# Fitting a helical minibinder to a polyketide cyclase

Target, a polyketide cyclase from Pseudonocardiaceae (possibly a single domain): MNRYRFRSLWTVRAAAGDVFDVVTDPGTYPLWWPDIHGVGRIDDDTAEVVCRSVLPYALTFRMHRAEQDLDRGRMMIGMTGDLEGFCRSTVVPGRRTVTLEITQDVIVNKPLLRALAPVARPVFRANHAAMMWRGQRGLRGFLKH

Starting binder, 63 residues: SREEELRRIFAEALEAMMRSDDDEEVEEIFERLKEETGLPAMEARRRLLEAFLRAARERRRNQ

Predicted structure:
């Protein structure tokens, strides 16, 4: 009930290396991803993220670099805190566009959201989709020229 | 009216739940909601969701 699996495909007209560099640097997220309000560096592989959407709550969680393979365009981030689980991404090059394949498997640890889940799961899924749409749009804008 | 009273009760409970990081505390608030209102669990959850969405709309209007 409190576990969610998401899959997203982002497309961006940019070099695969540029997409990889931006997506693997959480410090840039507040610059292009409206729902990411703050990112604080903990160490070379760990950052704390504050995420807010249109819903009246904030999620604070740490992201930890679990895998980063530039040659294969793969990255995996572990999460702890208000979100627990992982996010896996692959950058797939194309002729004019790059596809960023994103899968997320998370447990929501916020007590209110756990209490609402029996009736609110579709709302939370729709909210996640909206946040991802805004992220794709933001990344496209950030990488233009 | 009964509906206005219920909206107030659930908005108050929502505020308390939003401040909590403790599942046990949130569960206690929810159990109290069911006892005070006499509502079945799923109806109480639906009304809590309604309060949540109302808060979201008010937050957007104020930003």

The target site is mostly hydrophobic. One stretch runs from Val54 to Tyr57 in a loop, and another, partly helical, from Lys110 to Phe124. The binder lays its third helix across both, while its first two helices and the loop between them meet the region around target Pro111 and Leu112.

All structures and binding effects described here are computed, and none has been measured. Each mutant is made from the best design so far, the incumbent, and compared with it.

## The hydrophobic patch and its rim

What happens when the starting binder receives D23L in helix 2 and R45T in helix 3?

Prediction: The mutant ranks far worse, and the model cannot place it reliably on the target. Binder Asp23 lies against target Pro111 and forms a salt bridge with Arg114. Binder Arg45 hydrogen-bonds to the backbone of target Ala115 and rests on Pro118 and Val119. Leucine has no charge and threonine little reach, so either mutation could be responsible.

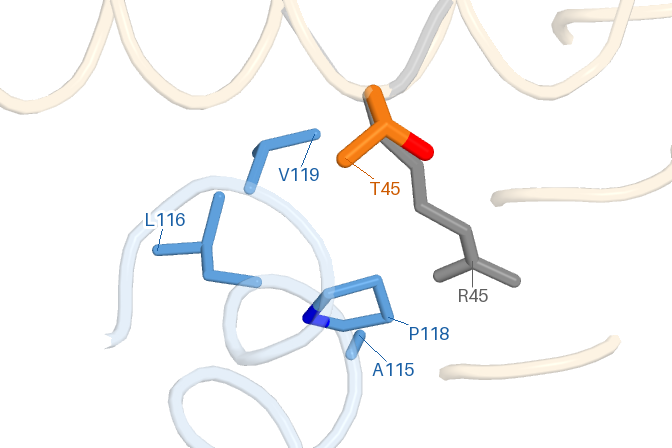
R45T, overlaid on the earlier design's pose near target Ala115, Leu116, Pro118 and Val119, with the old side chain gray, the new one orange and target residues blue. Dashes in these pictures mark polar contacts in a single prediction; the text follows the consensus of the predictions, so the two can differ.

How does M18I, in helix 1, compare?

Prediction: It ranks about the same, and the incumbent stays. Binder Met18 touches target Pro56 and Leu112, whereas the shorter isoleucine keeps only Leu112. Binder Ala56 also loses target Pro56, so these contacts appear dispensable.

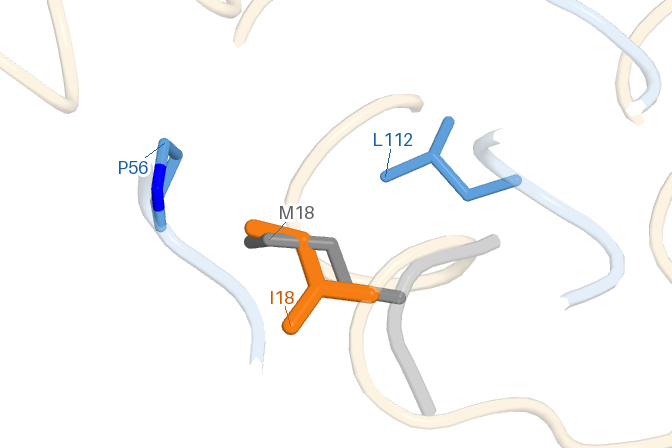
M18I beside target Pro56 and Leu112.

What does L48F do in helix 3?

Prediction: It brings a large predicted loss. Binder Leu48 sits against target Leu116, which phenylalanine only grazes. Both side chains are hydrophobic, so shape is the likelier problem: a rigid, flat ring may not settle where branched leucine does.

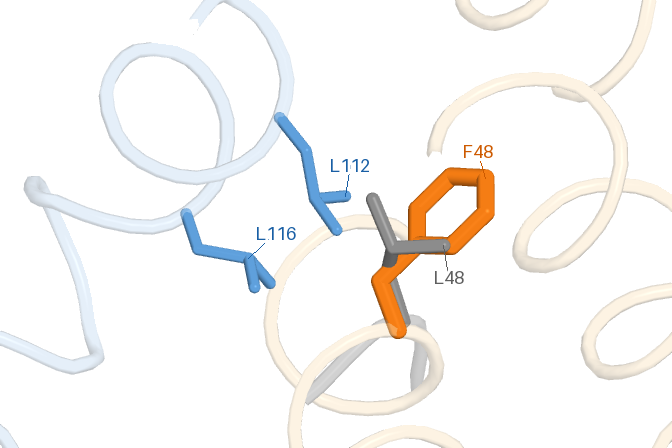
L48F with target Leu112 and Leu116.

How do F52W and R59N, both in helix 3, fare together?

Prediction: The mutant is predicted to bind more weakly. Binder Phe52 nestles among target Leu55, Pro56, Tyr57, Leu112, Leu113, Leu116 and Phe124, and tryptophan keeps all but Leu112. Binder Arg59 covers target Pro56 and hydrogen-bonds to the Leu55 backbone, while asparagine makes no lasting contact. Binder Arg60 also leaves target Val54. Extra bulk at 52 or lost reach at 59 could explain the decline.

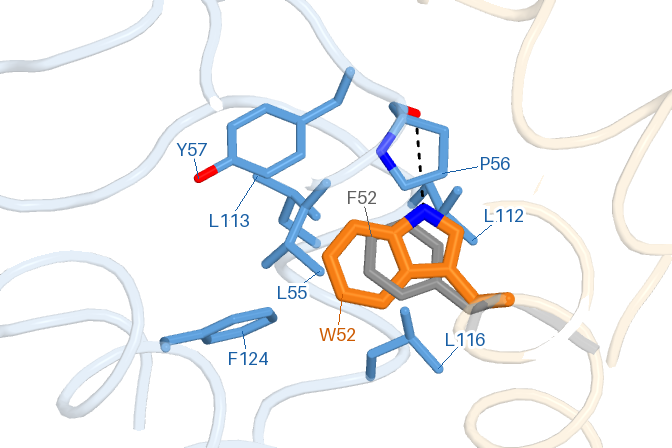
F52W among target Leu55, Pro56, Tyr57, Leu112, Leu113, Leu116 and Phe124.

And R60M, near the binder's C-terminus?

Prediction: The ranking is essentially unchanged, so the incumbent remains. Methionine lies against target Val54 just as arginine does, suggesting that this contact needs no positive charge.

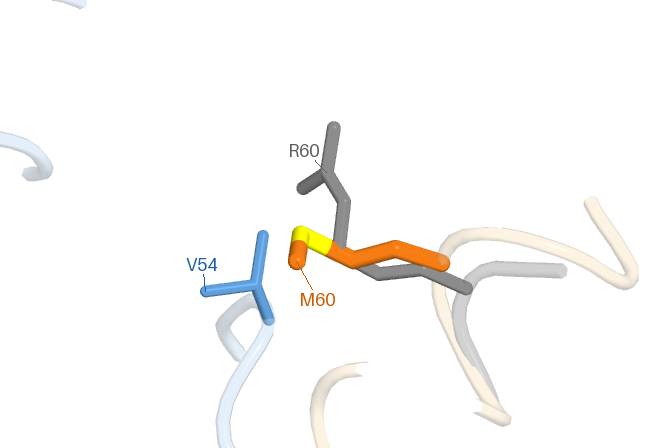
R60M next to target Val54.

## Around target Pro111, Ala115 and Val119

What follows from R7Q in helix 1 combined with F30I in helix 2?

Prediction: This mutant ranks better and becomes the incumbent. Binder position 7 has no stable target contact before or after, and Ile30 only brushes target Ala115, where Phe30 made no lasting contact. Binder Arg46 gains target Val119, but binder Leu14 loses Leu112, Leu48 loses Leu116, and Asp21 loses its salt bridge to Lys110. The contacts do not explain the gain, and neither mutation can be credited alone.

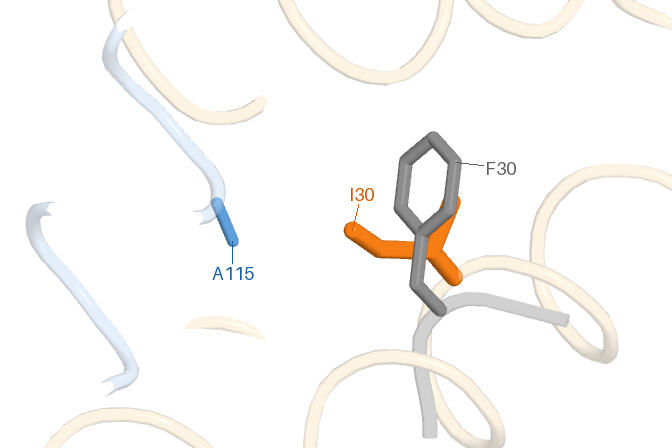
F30I near target Ala115.

How does the new incumbent respond to R45V and R59G in helix 3?

Prediction: Binding becomes far less likely, by the model, and no dependable pose emerges. Valine cannot reproduce the hydrogen bond from binder Arg45 to target Ala115. Glycine removes the side chain with which binder Arg59 covers target Pro56 and bonds to the backbone of Ser53 and Leu55. It also tends to destabilize helices, so there are several possible causes.

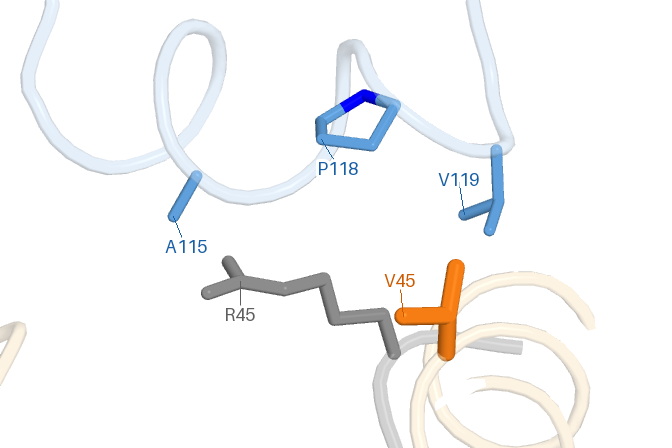
R45V, overlaid on the earlier design's pose, with target Ala115, Pro118 and Val119.

What about D23E in helix 2 with L49M in helix 3?

Prediction: The result is a large predicted loss. Binder Glu23 preserves the salt bridge with target Arg114 but gives up Pro111. Binder Met49 retains leucine's contacts with target Val119 and Ala120 and adds Leu116 and Val123. Touching more of the target evidently need not mean fitting it better.

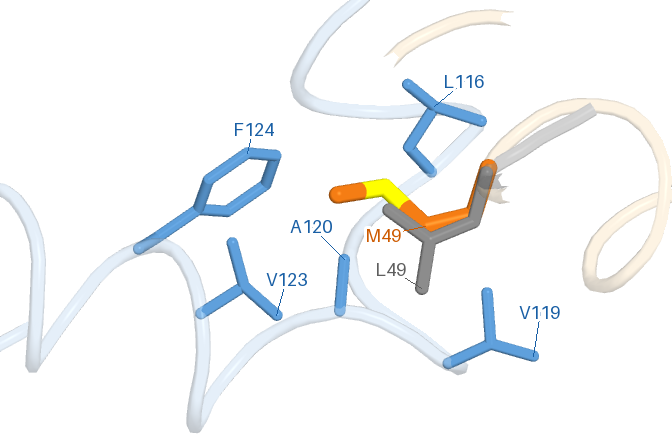
L49M among target Leu116, Val119, Ala120, Val123 and Phe124.

What if L49M is paired with D23P instead?

Prediction: This mutant also ranks far worse. Binder Pro23 keeps target Pro111 but cannot form the salt bridge. Binder Met49 reaches target Leu116, Ala120 and Val123, while both it and binder Arg46 lose Val119. Flexible methionine, common to both mutants, is a plausible culprit, but so is the removal of Asp23, whose short acidic side chain serves Pro111 and Arg114 at once.

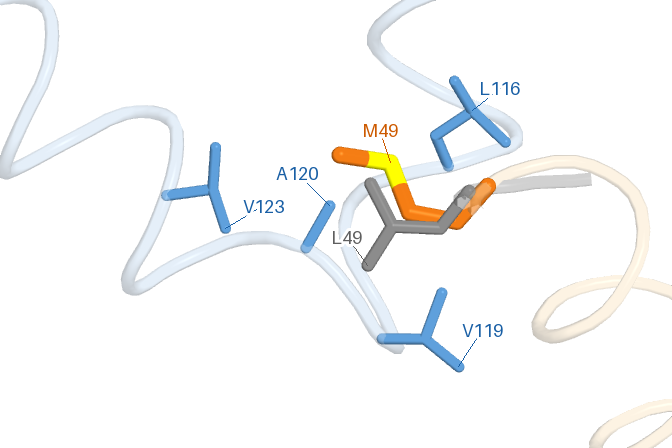
L49M with target Leu116, Val119, Ala120 and Val123.

## The target's Pro56 loop and the binder's first loop

What is the effect of A55L in helix 3?

Prediction: The mutant is predicted to bind more tightly and takes over as the incumbent. In the preceding incumbent, binder Ala55 hardly reaches target Pro56, whereas leucine packs against its ring. Filling that gap with a nonpolar, helix-friendly side chain probably explains the gain, which comes even though binder Arg59 loses its hydrogen bond to target Leu55.

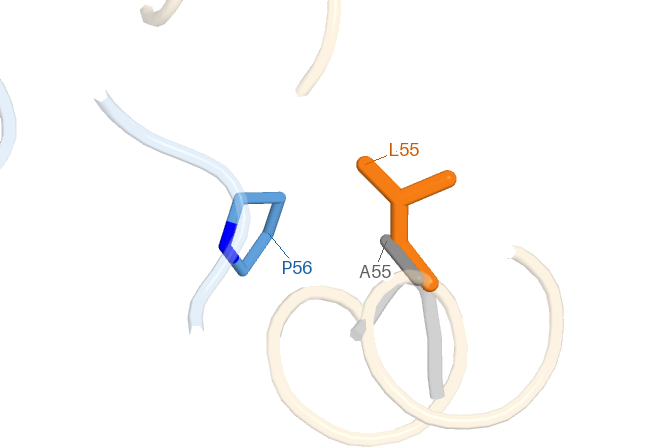
A55L beside target Pro56.

How do D21P and D22A, in the loop after helix 1, affect the design?

Prediction: There is no clear gain or loss, and neither is carried forward. Both binder positions only skim target Pro111, before and after. Their negative charges seem to contribute little in this design.

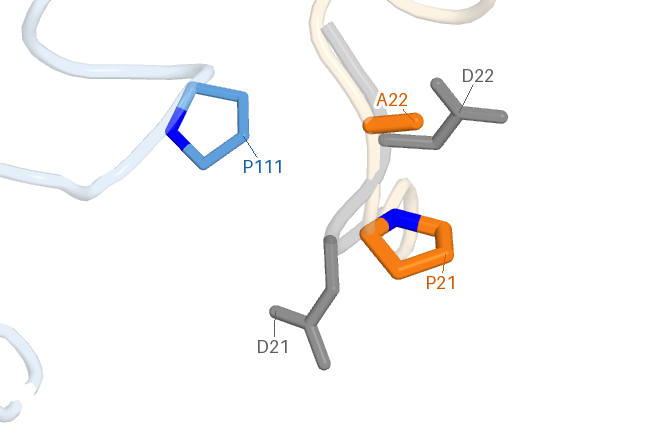
D21P and D22A near target Pro111.

What does L53F do in helix 3?

Prediction: It ranks far worse. Binder Leu53 makes only glancing contact with target Leu55 and Val123, and phenylalanine presses against both. Meanwhile binder Ala56 loses target Leu55. The ring may act as a wedge that disturbs the neighboring fit.

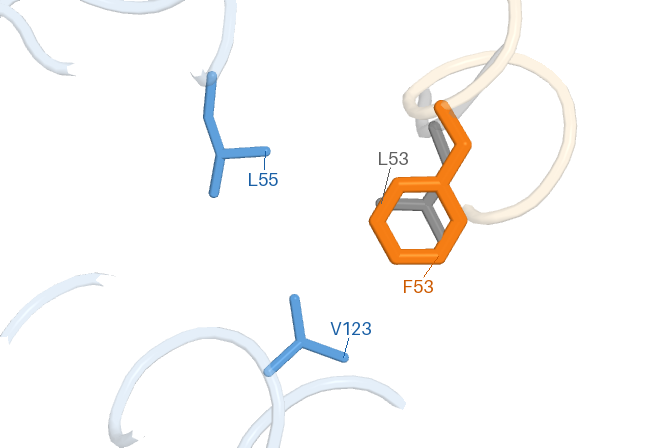
L53F with target Leu55 and Val123.

How does D22W in the loop combine with R60Y in helix 3?

Prediction: The mutant is less likely to bind, by the model. Binder Trp22 skims target Pro111 much as aspartate does, and binder Tyr60 loses arginine's faint contact with target Val54. Neither ring finds a surface to bury itself against, though such small contact changes leave the loss largely unexplained.

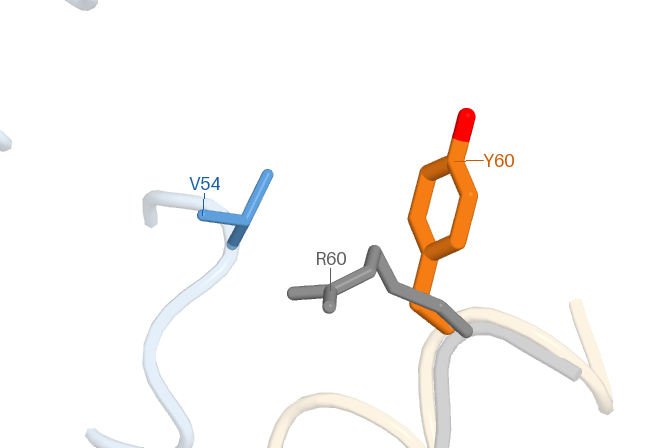
R60Y near target Val54.

And the conservative mutation R59K?

Prediction: It ranks level with the incumbent, which stays. Like arginine, the binder's lysine lies on target Pro56 and puts a positive charge near target Arg52. A long aliphatic stem appears to serve with either head group.

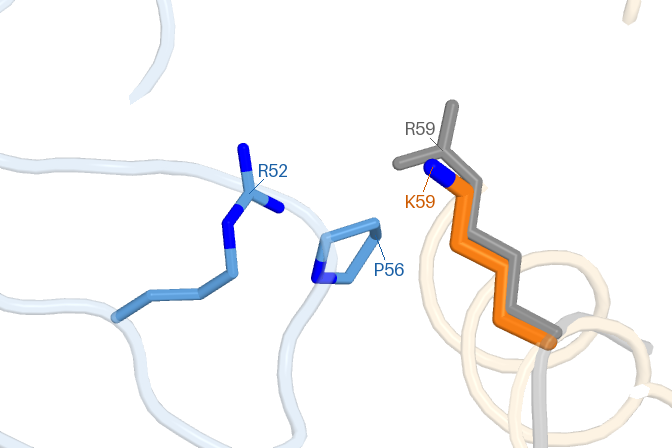
R59K with target Arg52 and Pro56.

## Helix 1 and the middle of helix 3

What happens when M18I in helix 1 accompanies F52L in helix 3?

Prediction: The pair gives a predicted gain, and this mutant is the new incumbent. Binder Ile18 only grazes target Pro56, Lys110 and Leu112, loosening methionine's contacts. Binder Leu52 keeps target Pro56 and Tyr57 but releases Leu55, Leu112 and Leu116, and binder Ala56 loses Pro56. In exchange, binder Leu48 regains target Leu116 and binder Leu49 adds Val123. A smaller residue at 52 may let its neighbors settle closer. M18I alone was neutral in the starting design, which hints at F52L, but F52L is never tested by itself.

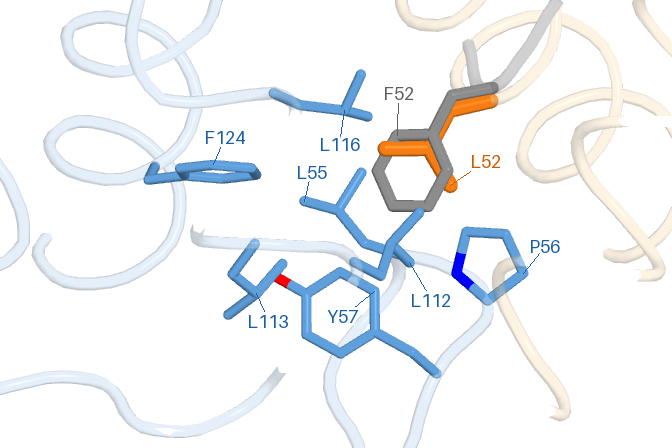
F52L among target Leu55, Pro56, Tyr57, Leu112, Leu113, Leu116 and Phe124.

How does the binder take D22V in the loop with L49Y in helix 3?

Prediction: The mutant ranks far worse and has no credible bound arrangement. Binder Asp22 is marginal to target Pro111, while binder Leu49 fits against target Val119, Ala120 and Val123. A bulky ring with a polar hydroxyl seems ill suited to that nonpolar surface, making L49Y the likelier cause, though it is not isolated.

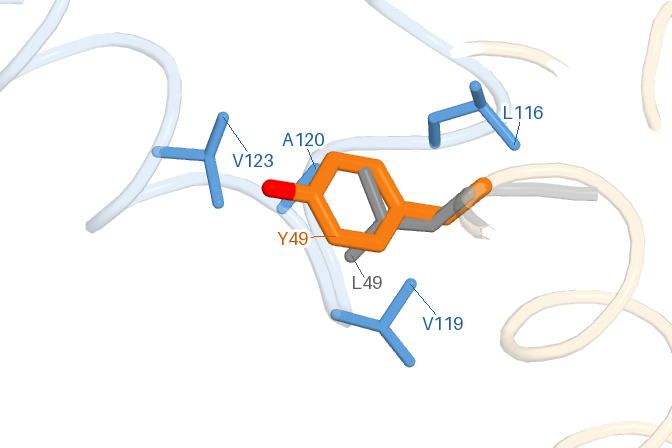
L49Y, overlaid on the earlier design's pose, with target Leu116, Val119, Ala120 and Val123.

What comes of the adjacent helix 3 mutations R45V and R46I?

Prediction: The predicted loss is large, and the model finds no convincing placement. Both binder arginines rest on target Val119, and Arg45 also bonds to the Ala115 backbone. Short, β-branched replacements lack that reach and hydrogen bonding, and suit a helix less well. Every mutant lacking Arg45 loses its pose, although each also carries a second mutation.

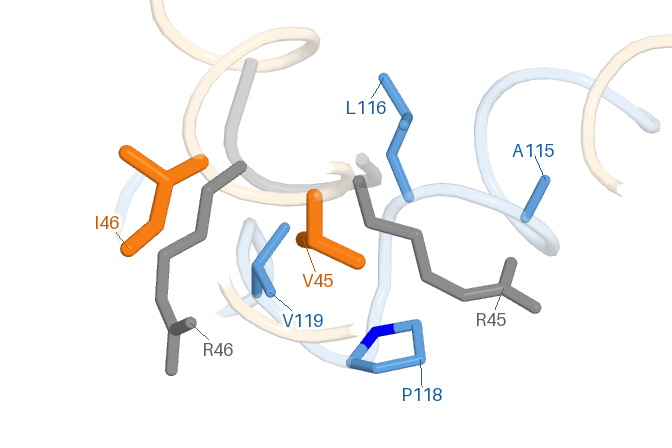
R45V and R46I, overlaid on the earlier design's pose, with target Ala115, Leu116, Pro118 and Val119.

## The resulting complex

The best design carries R7Q, M18I, F30I, F52L and A55L. It ranks far better than the starting binder, and its interface is predicted with confidence.

Final sequence: SREEELQRIFAEALEAMIRSDDDEEVEEIIERLKEETGLPAMEARRRLLEALLRLARERRRNQ

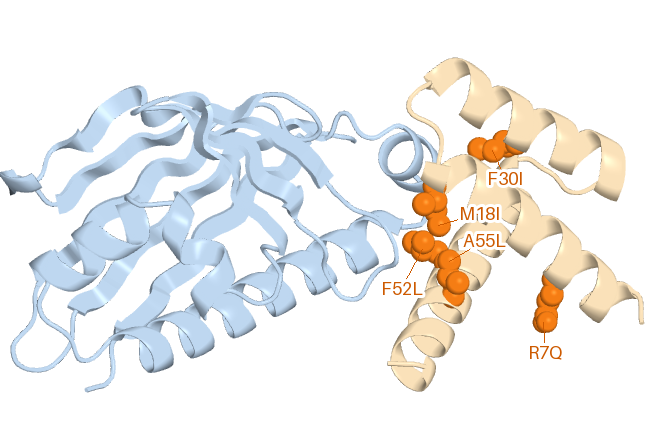
The whole final complex, with the target pale blue, the binder pale orange and side chains that differ from the start shown as orange spheres.

## What this target wants from a binder

The predictions favor a row of medium-sized aliphatic side chains along helix 3. Binder Leu48 meets target Leu116, Leu49 meets Val119, Ala120 and Val123, Leu52 meets Pro56 and Tyr57, and Leu55 covers Pro56. The case is most direct at 48 and 55, where single mutations test it. Binder Met17, Val26 and Met42 add nonpolar contacts with target Leu112, Pro111 and Pro118/Val119 respectively, but are untested.

At the rim, the model favors keeping binder Arg45 for the target's Ala115 backbone and binder Asp23 for Pro111 and Arg114, though both inferences rest on double mutants. Binder position 59 appears to suit a long side chain, arginine or lysine, over target Pro56. Positions 21, 22 and 60 accept some nonaromatic replacements with little predicted effect.

The predictions argue against added aromatic bulk. Phenylalanine at binder position 48 or 53 brings a large predicted loss by itself, and mutants with a new ring at 22, 49, 52 or 60 also rank worse. They likewise discourage shortening Arg45, or judging a side chain by how much of the target it touches instead of how well it fits alongside its neighbors.